Mutating a minibinder against signal recognition particle 19 kDa protein

The surface this binder covers spans strands, loops and helices, with lysines and arginines set among nonpolar and aromatic side chains. It belongs to the signal recognition particle 19 kDa protein of Methanomicrobiaceae. The binder, a helical design of 73 residues, meets it with helix 2, helix 3 and the loop between them. All structures and binding effects described here are computed, not measured.

Target sequence: MKKELVIYPCYFDQKLKRSEGRRVPKDLAVQSPDLNLIVSAVKKAGLNPVVEEKSHPAFWLEKKGRVRVKYLGPKEELLKKIAAGIGAK

Starting binder sequence: SRRMRRLLKKDRAELDALLAELGISEEHKDVNEMVQLWFEAAEEAIEQQDEADLRLMNRSFRPLVERIRKAAQ

Each variant is made from, and compared with, the best design so far, called the incumbent. Mutations are always in the binder.

1. Q: Is predicted binding better after Glu44Leu/Ala52Gln, or not? A: Not better; it is essentially unchanged, and the starting design remains the incumbent. On helix 2, Leu44 still rests against target Val6 but cannot make the glutamate's salt bridge to target Arg68. On helix 3, Gln52 keeps the contact with target Arg23 and adds hydrogen bonds to it and to target Glu76. Loss and gain may cancel, or neither may matter much.

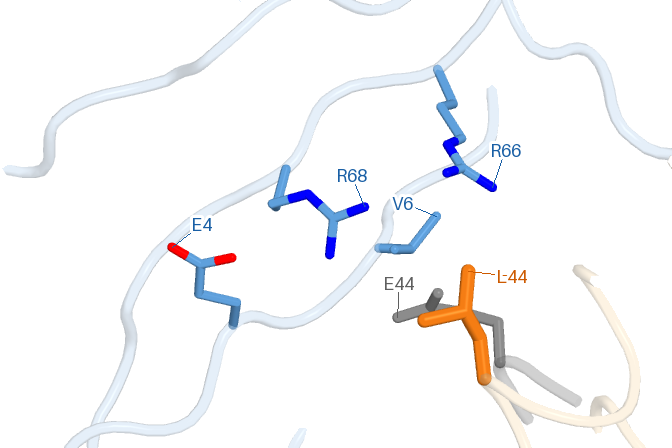
Glu44Leu beside target Glu4, Val6, Arg66 and Arg68, with the old side chain gray, the new one orange and target residues blue. Only one of the repeated predictions is pictured each time, with dashes for its possible hydrogen bonds; the discussion ignores those that don't recur across predictions.

2. Q: Is Glu44Tyr/Asp50Asn/Asp53Ser deleterious to modelled binding? A: Yes, deleterious. In the incumbent, Glu44 pairs with target Arg68, while Asp50 in the loop and Asp53 on helix 3 pair with target Arg23 and Lys75. The variant cannot be placed reliably, so its contacts are unknown. Stripping negative charge from a face that meets basic residues is a plausible cause.

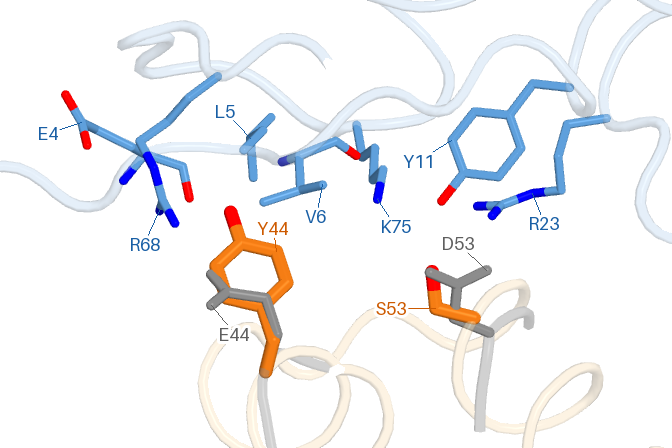
Glu44Tyr and Asp53Ser laid onto the incumbent's pose, near target Val6, Tyr11, Arg23, Arg68 and Lys75.

3. Q: Is Asp53Lys expected to make this binder stickier to the target? A: No, it is predicted to be less sticky. Binder Asp53 hydrogen-bonds to target Tyr11 and forms salt bridges with target Arg23 and Lys75. No dependable pose emerges for the lysine variant, but a positive charge here would probably be repelled by those same basic neighbours.

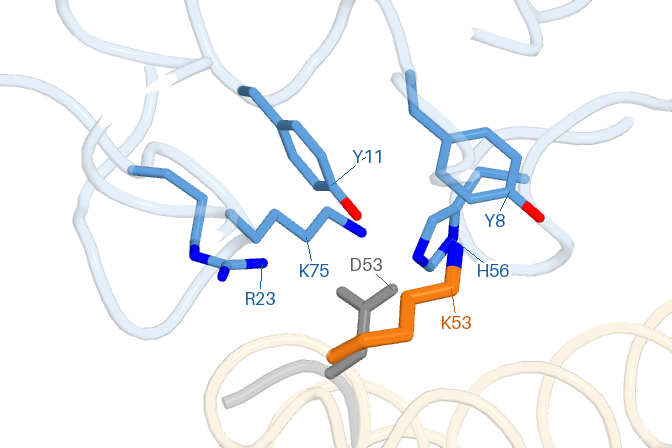
Asp53Lys laid onto the incumbent's pose, among target Tyr8, Tyr11, Arg23, His56 and Lys75.

4. Q: Would you keep the Glu44Ala/Asp50Asn variant or drop it? A: Drop it; predicted binding suffers. Alanine removes the acid that reaches target Arg68, and asparagine keeps the size of Asp50 without the charge that attracts target Arg23 and Lys75. The new arrangement is uncertain. Since variant 1 tolerates losing the acid at position 44, suspicion leans toward Asp50Asn, though it is not tested alone.

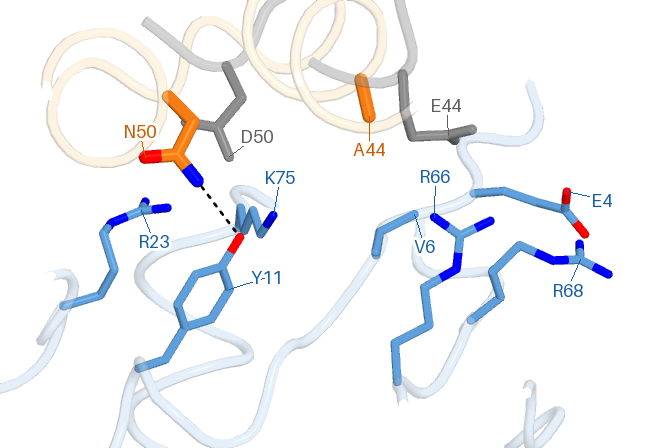
Asp50Asn and Glu44Ala with target Val6, Arg23, Arg68 and Lys75.

5. Q: Is Ala41Asp/Glu44Lys predicted to bind better than the incumbent, worse, or the same? A: Worse. On helix 2, the small Ala41 sits against target Pro57, and Glu44 pairs with target Arg68. The variant finds no well-defined placement. It would press a carboxylate against a nonpolar ring and bring a lysine near an arginine, and either could be costly.

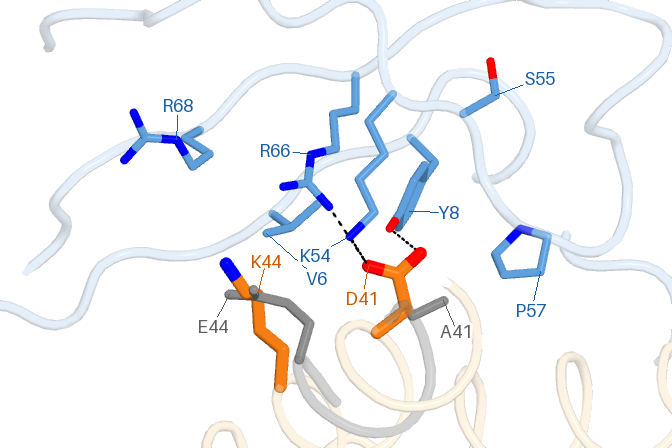
Glu44Lys and Ala41Asp with target Val6, Pro57, Arg66 and Arg68.

6. Q: Is computed binding better after Gln48Phe/Asp50Met, or not? A: It is not; it is worse. Gln48, at the end of helix 2, lies against target Leu5 and Val6 and hydrogen-bonds to target Lys75, which also pairs with binder Asp50. The variant's contacts cannot be read with confidence, but its hydrophobic replacements would presumably deprive that lysine of polar partners.

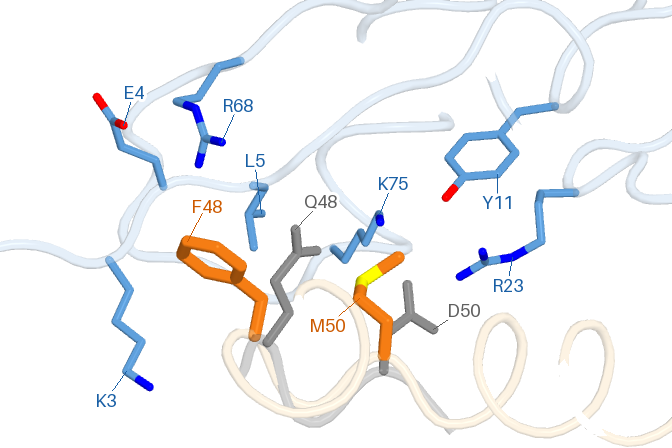
Gln48Phe and Asp50Met laid onto the incumbent's pose, near target Leu5, Arg23 and Lys75.

7. Q: Is Ser25Thr deleterious to predicted binding? A: No, it is advantageous, and this variant becomes the incumbent. Neither serine nor threonine at this loop position makes lasting contact with the target. Elsewhere, binder Asp53 gains a hydrogen bond to target His56 and loses its salt bridge to target Arg23, binder Ser60 meets target Ala58, and binder Asp30 leaves target Trp60. The branched threonine may shift how the helices sit, but no direct contact explains the gain.

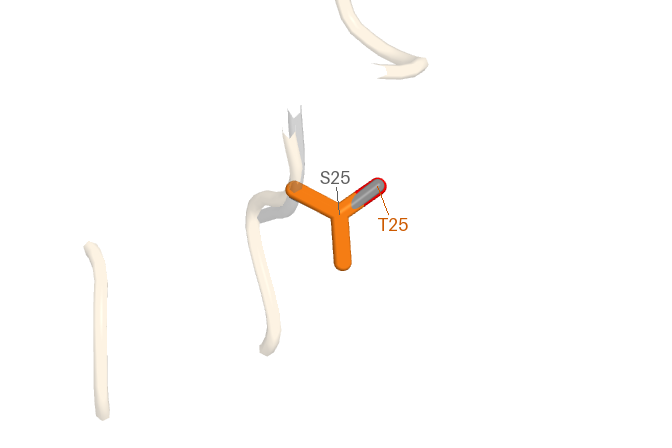
Ser25Thr, with the old binder laid onto the new pose and no target residue close enough to draw.

8. Q: With Thr25 in place, is Ala41Asp/Glu44Lys expected to make the binder stickier? A: No, the prediction is far less sticky. Binder Ala41 still touches target Pro57, and Glu44 now forms salt bridges with target Arg66 and Arg68. As in variant 5, no trustworthy pose results. Burial of the aspartate and repulsion of the lysine remain likely causes that cannot be separated.

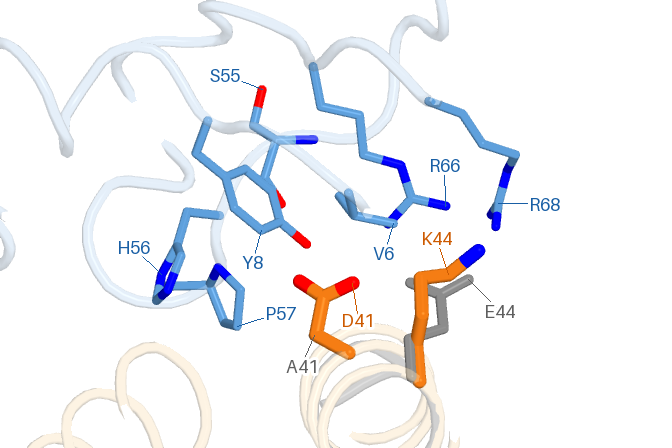
Glu44Lys and Ala41Asp laid onto the incumbent's pose, near target Val6, Pro57, Arg66 and Arg68.

9. Q: Would you keep the Ala13Glu/Gln48Glu variant or drop it? A: Either way; predicted binding hardly shifts, so the incumbent stays. Position 13 on helix 1 has no stable target contact before or after. Glu48 retains the contact with target Leu5 and the hydrogen bond to the backbone of target Val6, though it stops packing against that valine. The hydrogen bond to target Lys75 becomes a salt bridge, with no evident net benefit.

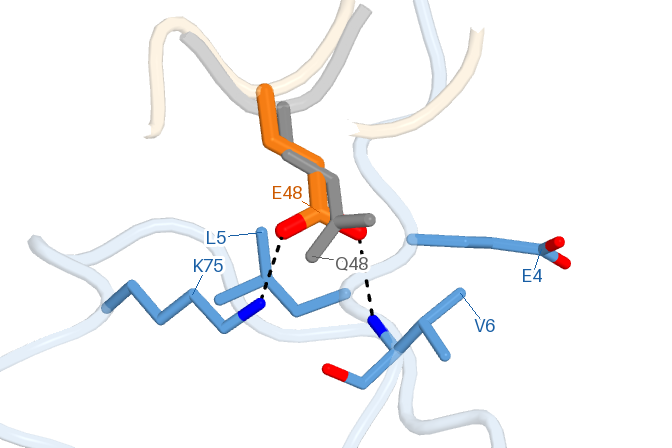
Gln48Glu with target Glu4, Leu5, Val6 and Lys75.

10. Q: Is Asp50Tyr better, worse, or the same as the incumbent for modelled binding? A: Worse. Tyr50 lies against target Arg23 and Glu76 and hydrogen-bonds to the latter, replacing an acid that sits awkwardly near that glutamate. However, the aspartate's salt bridges to target Arg23 and Lys75 disappear. Binder Asp53 regains its bridge to Arg23, but binder Glu44 loses target Arg66 and binder Gln48 loses target Val6. The charge at position 50 appears to be worth more than the ring's new contacts.

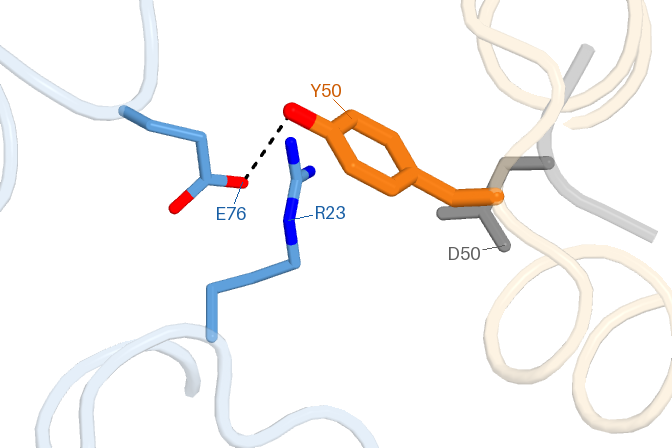
Asp50Tyr near target Arg23 and Glu76, with the old binder laid onto the new pose.

11. Q: Is predicted binding better after Trp38Arg/Glu40Asp/Met57His, or not? A: No, it is far worse. In the incumbent, Trp38 on helix 2 and Met57 on helix 3 press against target Pro57, with Met57 also touching target His56, while Glu40 pairs with target Lys54. The variant's position is unresolved. Polar replacements probably spoil the nonpolar cover over the proline, and the shorter aspartate may reach the lysine less easily.

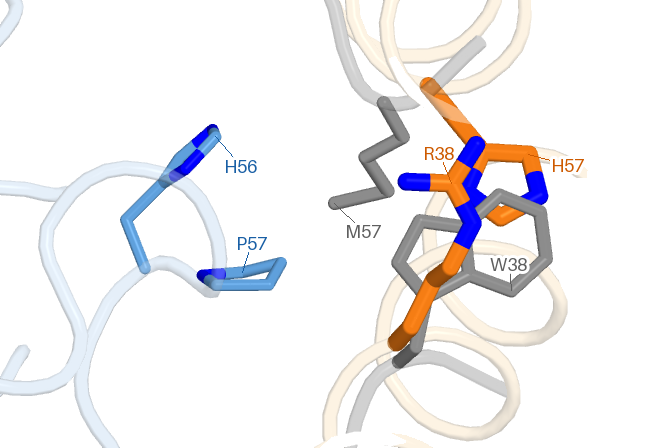
Met57His and Trp38Arg with target His56 and Pro57.

12. Q: Is Leu19Ile/Glu44Gln/Gln48Glu deleterious to computed binding? A: No, it is advantageous, and all three mutations carry forward. Gln44 trades the salt bridges with target Arg66 and Arg68 for packing against target Val6 and a hydrogen bond to the backbone of target Glu4. Glu48 keeps its hold on target Leu5 and the Val6 backbone, forms a salt bridge with target Lys75 and adds a backbone hydrogen bond with target Lys3. Binder Asp30 returns to target Trp60. Because Gln48Glu brings no clear gain in variant 9, Gln44 or the combination may be responsible, although Ile19, off the interface on helix 1, could act indirectly.

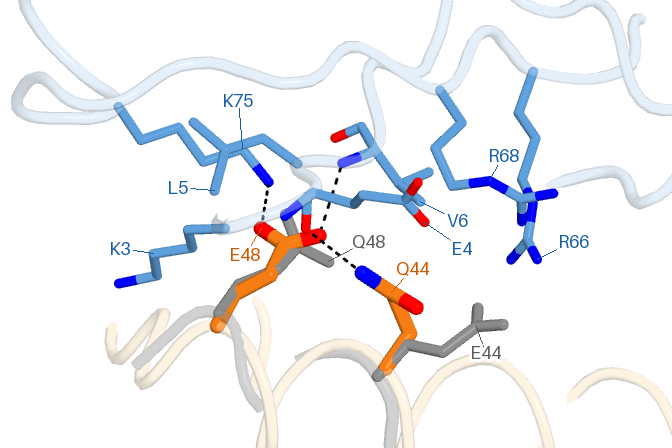
Gln48Glu and Glu44Gln with target Lys3, Glu4, Leu5, Val6, Arg66, Arg68 and Lys75.

13. Q: Is Lys10Arg/Gln49Asp expected to make this binder stickier? A: No, it is predicted to be about equally sticky, and the incumbent stands. Neither position 10 on helix 1 nor position 49 in the loop engages the target consistently, before or after. An extra acid seems to offer little without a partner, even next to Glu48 and Asp50 of the binder.

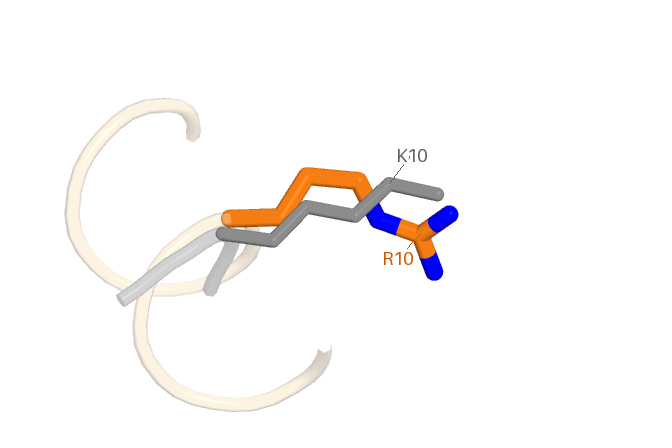
Lys10Arg, with no target residue near enough to draw.

14. Q: Would you keep the Asp11Asn/Gln36Asn/Met57Leu variant or drop it? A: Keep it; predicted binding improves, making it the incumbent. Where Met57 touches only target Pro57 in the preceding incumbent, Leu57 also meets target His56, and neighbouring binder Leu56 gains contact with target Ala58. Positions 11 on helix 1 and 36 on helix 2 make no persistent target contact. A snugger fit of the branched leucine is a reasonable inference, but its effect is not isolated.

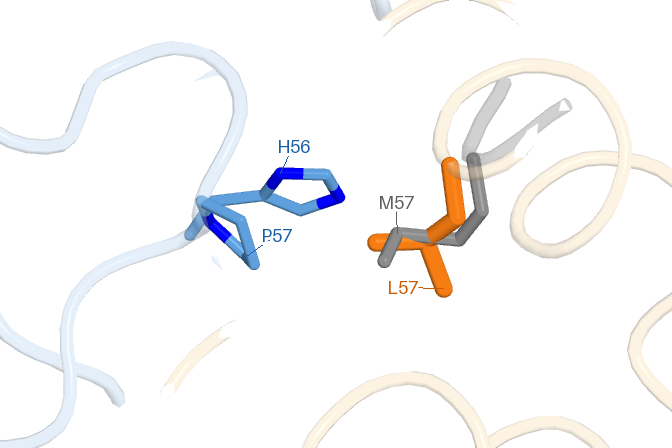
Met57Leu with target His56 and Pro57.

15. Q: Is Leu15Val/Leu37Asp predicted to bind better than the incumbent, worse, or the same? A: Better, and both mutations are adopted. On helix 2, Leu37 lies against target Lys54 and Trp60; Asp37 keeps only the tryptophan contact but adds a hydrogen bond to it, presumably at the indole NH. Meanwhile, binder Asp30 leaves that tryptophan, and binder Glu33 and Glu40 lose salt bridges to target Lys63 and Lys54, respectively. The new bond may outweigh these losses, though Val15 on helix 1 could contribute without touching the target.

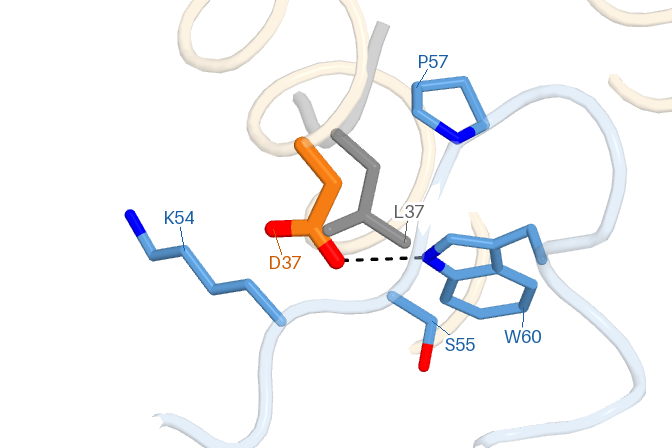
Leu37Asp with target Lys54, Ser55, Pro57 and Trp60.

16. Q: Is modelled binding better after Glu33Arg/Glu40Ile/Ser60Glu, or not? A: No, it is much worse. Binder positions 33 and 60 keep touching target Trp60 and Ala58, respectively. Glu40, by now paired with target Arg66 and Arg68, gives way to an isoleucine that merely leans on target Lys54. On helix 3, Asp53 and Leu57 lose target His56 and Leu56 loses target Ala58, although binder Asp53 and Asp30 regain target Arg23 and Trp60. Both the lost charge pairing and the disturbed helix 3 contacts may contribute.

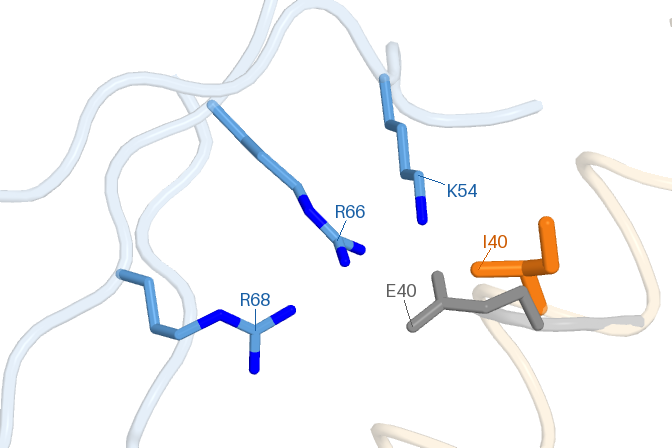
Glu40Ile with target Lys54, Arg66 and Arg68.

17. Q: Is Ala52Gly/Asp53Thr/Leu57His deleterious to predicted binding? A: Yes, severely so. These helix 3 mutations replace the alanine against target Arg23, the aspartate bonded to target His56, and the leucine against target His56 and Pro57. No convincing pose shows what follows. Glycine tends to destabilize helices, threonine lacks the negative charge, and histidine is more polar than leucine, so any of them could be at fault.

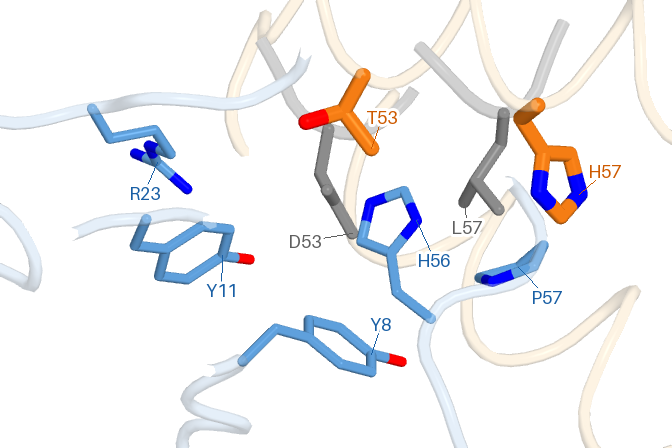
Asp53Thr and Leu57His with target Tyr8, Tyr11, Arg23, His56 and Pro57.

18. Q: Is Glu48Tyr expected to make this binder stickier? A: No, it is computed to be far less sticky. Tyr48 lies along target Lys3, Glu4 and Leu5 and bonds to the Glu4 backbone, but forfeits the salt bridge to target Lys75 and the hydrogen bond to the target's Val6 backbone. Binder Gln44 also loses a hydrogen bond to target Arg68. Salt bridges regained by binder Glu33, Glu40 and Asp53 do not compensate, suggesting that the glutamate's particular polar contacts matter more than added bulk.

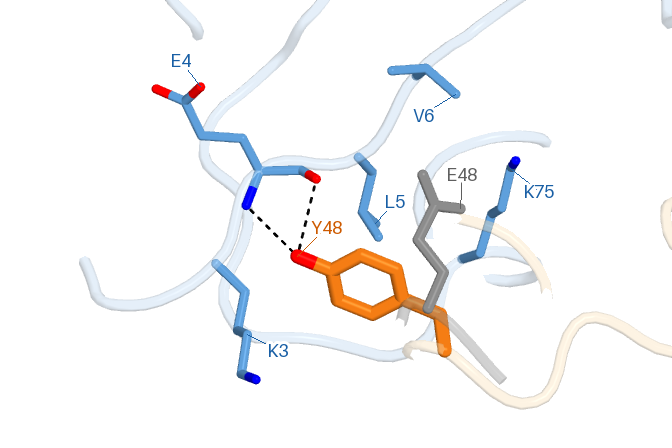
Glu48Tyr with target Lys3, Glu4, Leu5, Val6 and Lys75.

The best design overall is variant 15, predicted to bind far better than the start. It carries Asp11Asn/Leu15Val/Leu19Ile/Ser25Thr/Gln36Asn/Leu37Asp/Glu44Gln/Gln48Glu/Met57Leu.

Final binder sequence: SRRMRRLLKKNRAEVDALIAELGITEEHKDVNEMVNDWFEAAEQAIEEQDEADLRLLNRSFRPLVERIRKAAQ

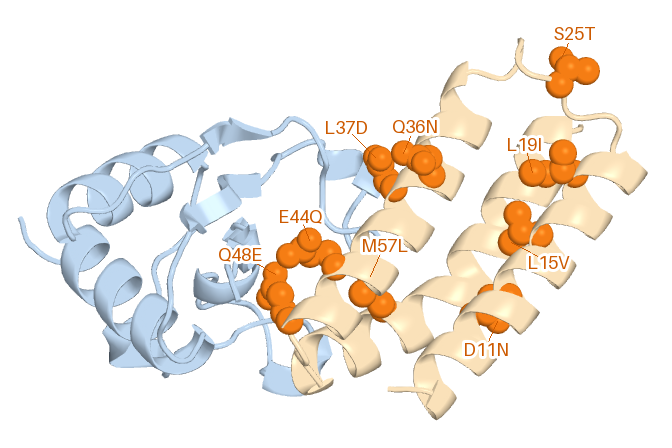
The whole final complex, with the target pale blue, the binder pale orange and side chains that differ from the start as orange spheres.

The predictions favor a binder that brings acids to this target's basic residues: Glu48 at target Lys75 and the Val6 backbone, Asp50 at target Arg23 and Lys75, and Glu40 at target Arg66 and Arg68. They also favor Asp53, which ends up bonded to target His56. Single mutations support the choices at 48, 50 and 53, with glutamine also serving at 48. Position 44 need not be charged, since glutamine there bonds to target Arg68 and the Glu4 backbone.

Around target His56, Pro57 and Ala58, the predictions favor nonpolar packing from binder Trp38, a small Ala41, Leu56 and Leu57. At target Trp60, they favor packing from binder Glu33 and Met34 with a hydrogen-bond acceptor such as Asp37. These preferences rest on modelled contacts and combined mutations, so they are less certain. Thr25 is favored too, though it lies outside the interface.

The changes to avoid, by these predictions, are aromatic rings at 48 or 50 and removal or reversal of the charge at 50 or 53. With less certainty about individual blame, the same goes for replacing Glu40, putting lysine at 44, and setting charged side chains or histidine against target Pro57.